# Fitting a nanobody to the acidic helical face of a DUF1492 protein

This site poses a problem of charge. It is a largely helical surface where aspartates and glutamates run between basic side chains and a few hydrophobic patches, so a binder has to cover the nonpolar parts while compensating the charged groups for the water they lose. The target is a DUF1492 domain-containing protein from Lachnospiraceae, and the binder is a nanobody. All structures here are computed, and every statement about binding is a prediction from those models, with nothing measured.

Target sequence: MEAVRKENDRKKEYLKSYQEAVREEQRIKDEIEQLRLDKMCPSVILDDMPHSHNQTDLSAYAARLDSLMLDLKCKLEDKTELRHEINERINSMHCENQKTLLWLRYIQGMNFAEISVRMHYEYGYVLRMHGRSLRNFPLDEK

Starting nanobody: QVQLQESGGGLVQPGGSLRLSCAASGTDASLDRMGWYRQAPGKERELVASILGAGTINYAESVEGRFTISRDNVKNTLYLQMNSLKPEDTAMYYCRDARTGSWGQGTQVTVSS

Folding the sequences together gives this model.
Amino acid sequence: MEAVRKENDRKKEYLKSYQEAVREEQRIKDEIEQLRLDKMCPSVILDDMPHSHNQTDLSAYAARLDSLMLDLKCKLEDKTELRHEINERINSMHCENQKTLLWLRYIQGMNFAEISVRMHYEYGYVLRMHGRSLRNFPLDEK
Amino acid sequence: QVQLQESGGGLVQPGGSLRLSCAASGTDASLDRMGWYRQAPGKERELVASILGAGTINYAESVEGRFTISRDNVKNTLYLQMNSLKPEDTAMYYCRDARTGSWGQGTQVTVSS
Repeated sequence: MEAVRKENDRKKEYLKSYQEAVREEQRIKDEIEQLRLDKMCPSVILDDMPHSHNQTDLSAYAARLDSLMLDLKCKLEDKTELRHEINERINSMHCENQKTLLWLRYIQGMNFAEISVRMHYEYGYVLRMHGRSLRNFPLDEK
Repeated sequence: QVQLQESGGGLVQPGGSLRLSCAASGTDASLDRMGWYRQAPGKERELVASILGAGTINYAESVEGRFTISRDNVKNTLYLQMNSLKPEDTAMYYCRDARTGSWGQGTQVTVSS
């Protein structure tokens, strides 16, 4: 029982990784947008101080934007590969209901109440099927 | 918080080999989703090789068959074995933890006669 629960927790952590990447991607996009808004409406500097403020502001902005764009590119690549890997492992399972449940939960990001409605099963049954789906989910150690 | 330290770079002749290491440390250190990237002068940083959570390995087309990524979870160290090196492999090489988005400081690889 304890070993099965520990293994299922490890599988949940792995399966959650796609939605975690989706959320981090959105955080980076939001930060880029905030950076652009701050440049458009610089809050306090309208005076004529060309050497100290203008050069520092433009250089800092460019460096920050470059860093965020690199982070976004890498996170998009991570997200795409995670989704592909997780989908392949789900698709290798034998039970269609278990495949659908894991896909709705961990790829589409639905909660169990939404899954219950979508799959036309009772909430308690969905929770039990999720436990069985984790046990059957193939996650090999390397 | 995760800290990554690359090592193993250097100057090597075409056709030579190098092995890069990336030591991961910190309270949240893990090798679950790791990758090697490189950046040549004037170019964008690009993925060279990655290991994802279940052990799936991906290589850039330009290095496939010549480079091998591996990890040692006991030593918490990621490796990149680079064989049959070419001048176009010259770049700063970076280790990245995809979980956190953390980068190492980089190690220079220079391939020239």

Numbering is sequential along each chain and follows no antibody scheme. At the outset, the nanobody's CDR2 lies against target Y14, E81, E85 and R89, its CDR3 meets target C74, K75 and D78, and its framework covers target L70 and C74. Each candidate is made from the template, meaning the best design so far, and compared with it.

## A54->L

For A54->L, the model predicts improved binding. In CDR2, the alanine already rests against target Y14, E85 and R89, with a backbone hydrogen bond to R89. Leucine keeps all of this, reaches target L139 and adds a main-chain hydrogen bond with target K142. Binder N58 also settles against target E81. The longer side chain probably helps by bridging the target's helices and its terminal loop. L54 enters the template.

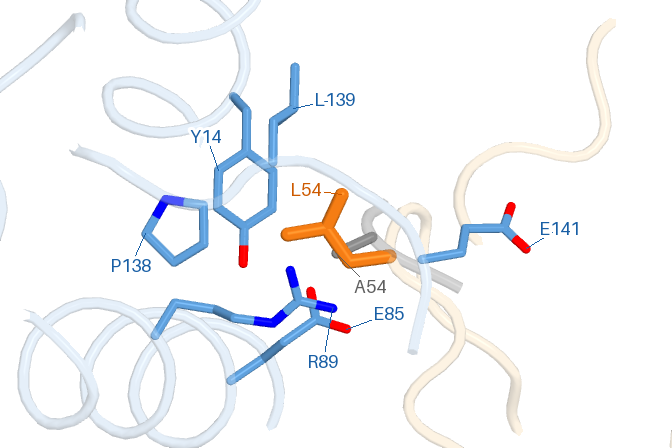
A54->L, with the old side chain in gray, the new one in orange, and target Y14, E85, R89, P138, L139 and E141 in blue. Each close-up shows one of several predicted models, with close polar atoms joined by dashes; the description keeps to bonds found in a majority of the models.

## R33->W

With R33->W, the nanobody is predicted to bind far more loosely. This CDR1 arginine leans on target L82 but sits close to the positive charge of target K75. Tryptophan would remove that repulsion, yet the candidate cannot be placed reliably on the target, so there are no new contacts to read. A broad, rigid ring may not fit where a flexible chain does. R33 stays.

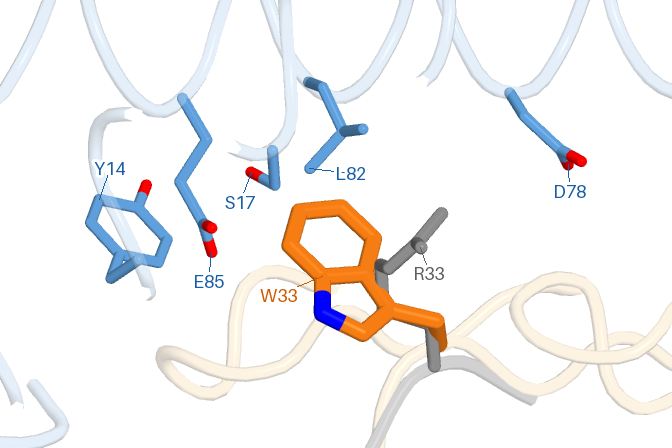
R33->W laid onto the earlier design's pose, beside target Y14, S17, D78, L82 and E85.

## T56->V

What T56->V does to predicted binding is weaken it sharply. In CDR2, the threonine lies against target E85 and hydrogen-bonds to it through both backbone and side chain. Valine has nearly the same shape, with a methyl in place of the hydroxyl, but yields no dependable model of the complex. I infer that the target carboxylate needs a polar neighbor here. The template is unchanged.

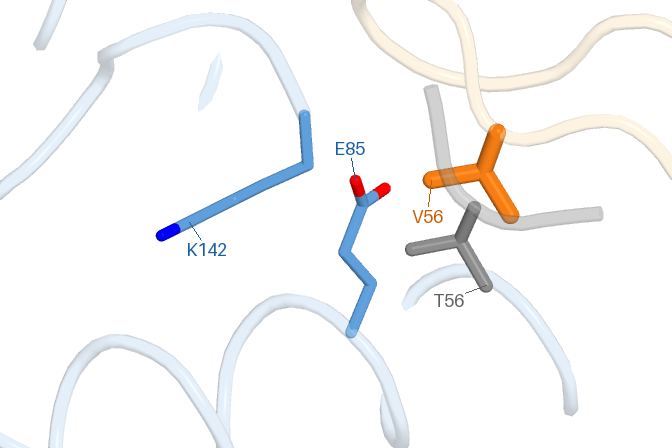
T56->V near target E85 and K142.

## T56->S

Once T56->S is made, the modeled interaction is weakened. Serine still hydrogen-bonds to target E85, but loses threonine's backbone bond and packing there, and binder N58 no longer rests on target E81. A hydroxyl alone therefore seems insufficient, and threonine's methyl may help seat the loop. T56 is retained.

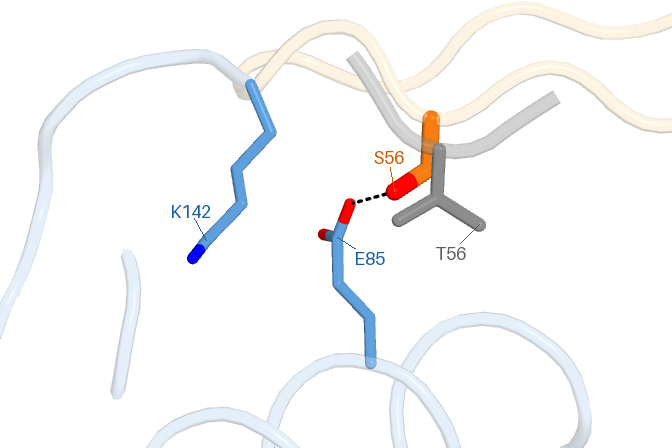
T56->S near target E85 and K142.

## L52->F

For L52->F, the model gives greatly impaired binding. The CDR2 leucine lies across target E81 and E85, a helical turn apart. Phenylalanine contacts target D78, E81 and L82 instead, while binder L54 loses its packing on target Y14 and E85 and its backbone bond to R89. The ring appears to find room at the expense of the neighboring loop contacts. The template keeps L52.

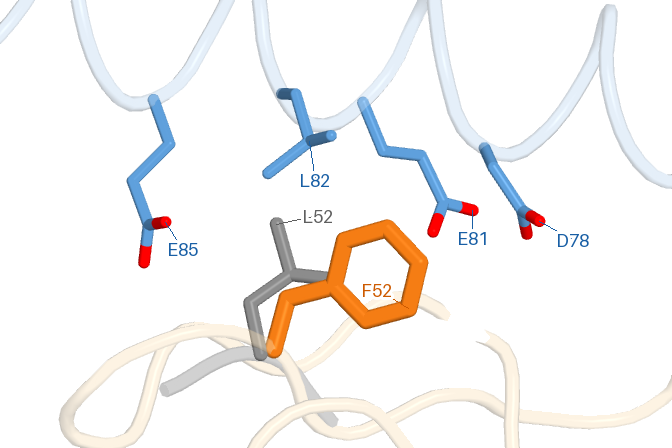
L52->F among target D78, E81, L82 and E85.

## G53->P

Carrying G53->P, the nanobody is expected to bind more tightly. This CDR2 glycine only grazes target E85 and E141, whereas proline sits against target Y14. Nearby, the backbone bond of binder L54 switches from target R89 to E85. Binder R33 leaves target L82 and takes over the salt bridge to target D78 from binder R96, and binder A98 now touches D78 too.

Proline offers a nonpolar ring and restricts the backbone. Either could contribute, as could the rearranged contacts around it. P53 is carried forward with L54.

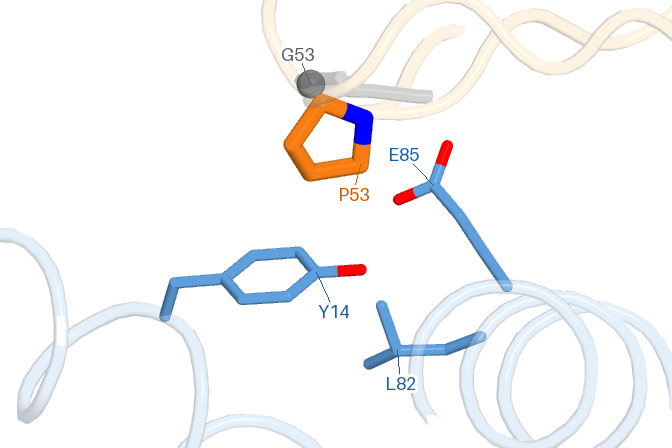
G53->P beside target Y14, L82 and E85.

## L54->A

The computed effect of L54->A is to leave binding about as it is. Returning to alanine gives up packing on target Y14, R89 and L139, but preserves the contacts with E85 and restores a backbone bond to R89. Binder R33 returns to target L82, the salt bridge with target D78 passes back to binder R96, and binder A98 loses its contact there.

Leucine's earlier advantage thus seems to depend on context, perhaps because binder P53 now covers target Y14. With no clear gain, the template keeps L54.

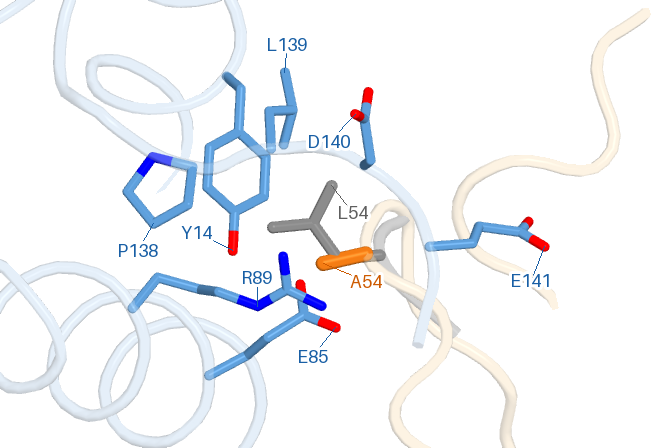
L54->A with target Y14, E85, R89 and the stretch from P138 to E141.

## A98->M

Once A98->M is made, the predicted interaction is badly undermined. The CDR3 alanine makes a backbone hydrogen bond to target K75 and touches target D78. The methionine candidate has no trustworthy placement, so contacts cannot explain the result. One possibility is that a long nonpolar chain crowds the nearby carboxylates without offering them a partner. The replacement is dropped.

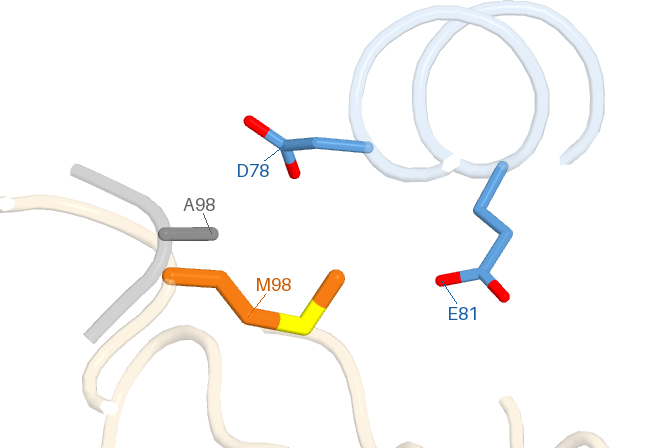
A98->M near target D78 and E81.

## A98->R

The model's verdict on A98->R is improved binding. Arginine preserves alanine's backbone bond to target K75 and its packing on D78, and adds a salt bridge to target E81. Elsewhere, binder R33 regains target L82, binder L47 meets target E77, and binder N58 hydrogen-bonds to E81. Binder R96 also escapes the like charge of target K75.

Since methionine is long as well, the benefit probably comes from delivering a positive charge to this acidic stretch. R98 joins the template.

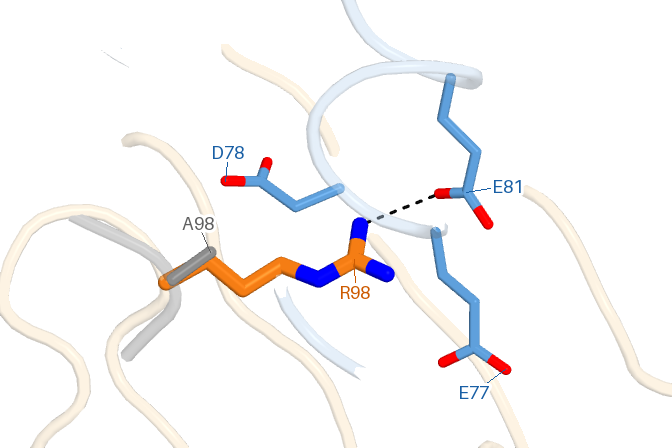
A98->R with target E77, D78 and E81.

## R96->Y

With R96->Y, the nanobody is predicted to bind much as before. In the template, this CDR3 arginine rests on target C74 and forms a salt bridge with target D71. Tyrosine keeps the C74 contact and loses the bridge, while binder Y37 gains a hydrogen bond to target E77. These changes may offset each other, or covering C74 may matter more than charge. R96 remains.

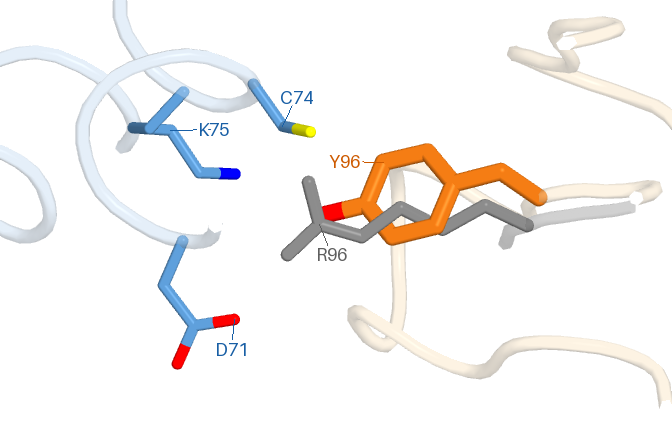
R96->Y beside target D71, C74 and K75.

## T56->D

What T56->D does to modeled binding is leave it essentially unchanged. Aspartate loses threonine's side-chain hydrogen bond to target E85 but holds on to the backbone bond and the packing. Its charge lies close to target E85 and E88, a cost plausibly repaid by a new salt bridge with target K142.

Although valine and serine are judged on an earlier template, the series suggests that this position needs both polarity and a snug fit against E85. The template keeps threonine.

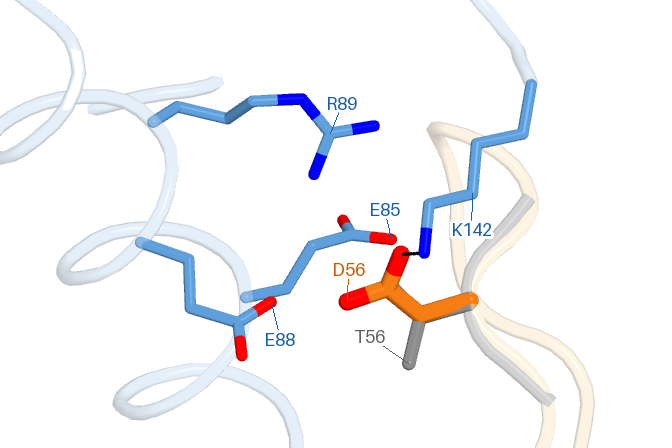
T56->D among target E85, E88, R89 and K142.

## G55->Y

After G55->Y, the computed interaction is much weaker. The CDR2 glycine just brushes target E85 and E141, and tyrosine finds no lasting contact of its own. Binder L54 loses its backbone bond to E85, binder L47 leaves target E77, and target D78 pairs with binder R96 and R98 in place of R33. R96 again approaches target K75. The loop may need glycine's small size or its unusual backbone angles, and G55 stays.

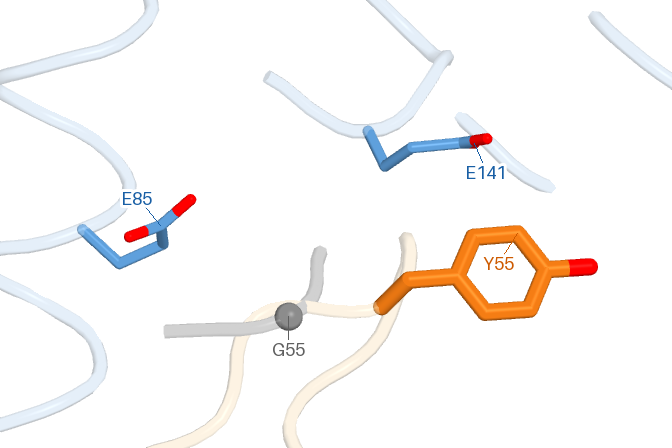
G55->Y near target E85 and E141.

## S50->R

For S50->R, the prediction is severely impaired binding. Serine, at the start of CDR2, hydrogen-bonds to target E81. With arginine there is no convincing bound arrangement to inspect. The charge looks complementary, but I suspect the space is too tight, particularly with binder R98 and N58 already engaging E81. S50 is kept.

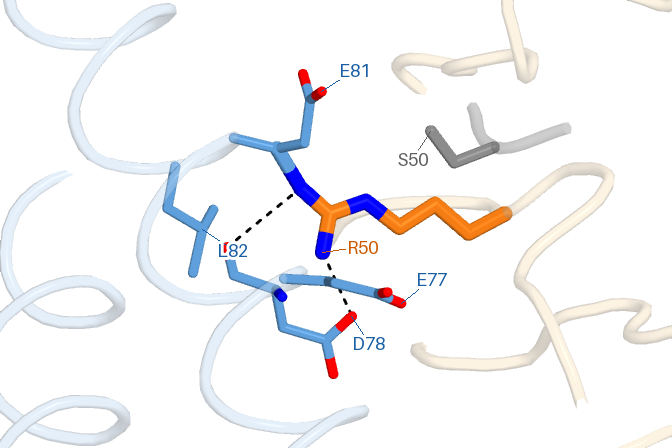
S50->R with target E77, D78, E81 and L82.

## L52->Y

Given L52->Y, the nanobody is expected to hold the target far more loosely. Tyrosine hydrogen-bonds to target E81 and lies against E81 and L82, but gives up leucine's contact with E85. Binder L54 loses both its packing and its backbone bond at E85, and binder L47 loses target E77. Binder R96 and R98 gain salt bridges to target D78, though R96 also nears target K75.

Both aromatic replacements at this position draw CDR2 off target E85, which is the likely common cost. L52 stays.

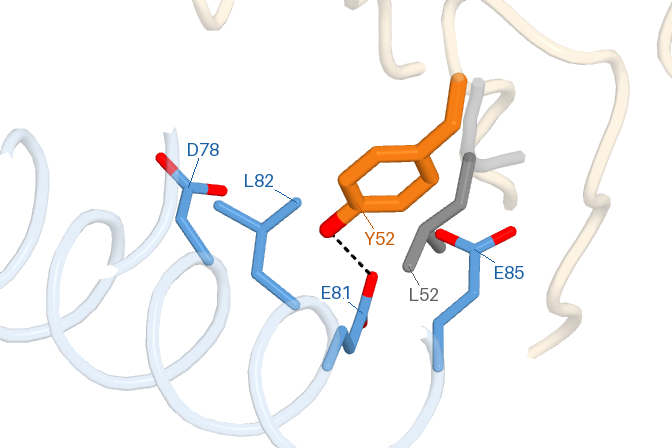
L52->Y among target D78, E81, L82 and E85.

## N58->G

The predicted effect of N58->G is to weaken binding greatly. This CDR2 asparagine rests on target E81 and hydrogen-bonds to it, while glycine makes no persistent contact. The wider changes match those seen with G55->Y: binder R33, L47 and L54 lose their respective salt bridge to target D78, packing on E77 and backbone bond to E85, as binder R96 and R98 pair with D78. Asparagine probably helps hold the whole binding face in register. The template keeps N58.

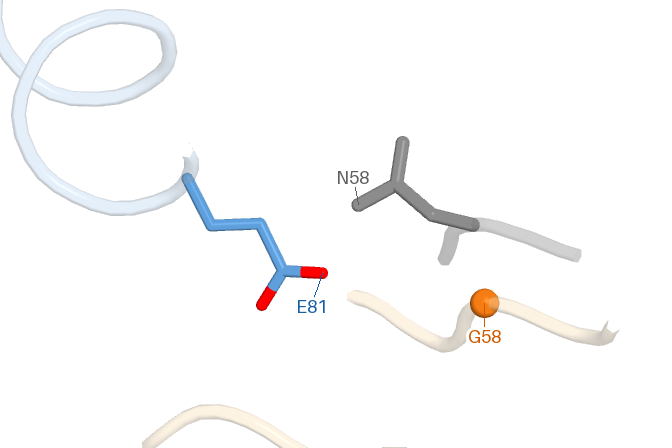
N58->G beside target E81.

## G53->P + A54->L + A98->R

The best design combines G53->P + A54->L + A98->R. It is predicted to bind far better than the starting nanobody, and its interface is modeled with confidence.

Final nanobody: QVQLQESGGGLVQPGGSLRLSCAASGTDASLDRMGWYRQAPGKERELVASILPLGTINYAESVEGRFTISRDNVKNTLYLQMNSLKPEDTAMYYCRDRRTGSWGQGTQVTVSS

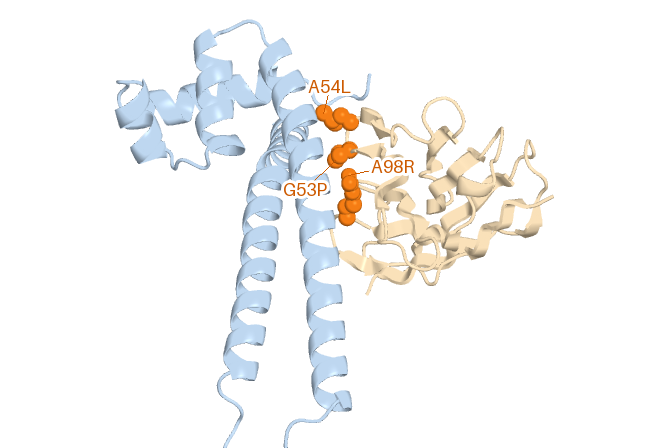
The final complex, with the target in pale blue, the binder in pale orange and the side chains that differ from the start as orange spheres.

## What this target wants

The predictions favor a CDR2 fitted closely to target E81 and E85. On the binder, that means compact polar side chains at S50, T56 and N58, with aspartate tolerated at 56, plus leucine at 52 and glycine at 55. Binder P53 covers target Y14 and L82. Binder L54 extends to target L139, although alanine serves about equally once the proline is present.

Along the acidic helix, the models favor binder arginines at 33 and 98, paired with target D78 and E81 respectively. Binder Y37, R45 and W103 cover the patch formed by target L70 and C74, helped by either arginine or tyrosine at 96. Framework E44 and R71 add salt bridges to target K73 and E141, though no replacement tests the framework's contribution.

The predictions argue against aromatic rings at binder positions 33, 52 and 55, methionine at 98, valine or serine at 56, and removing the side chain at 58. They also disfavor arginine at 50, so even on this acidic face, positive charge appears useful only where it has room to reach a carboxylate without unseating CDR2.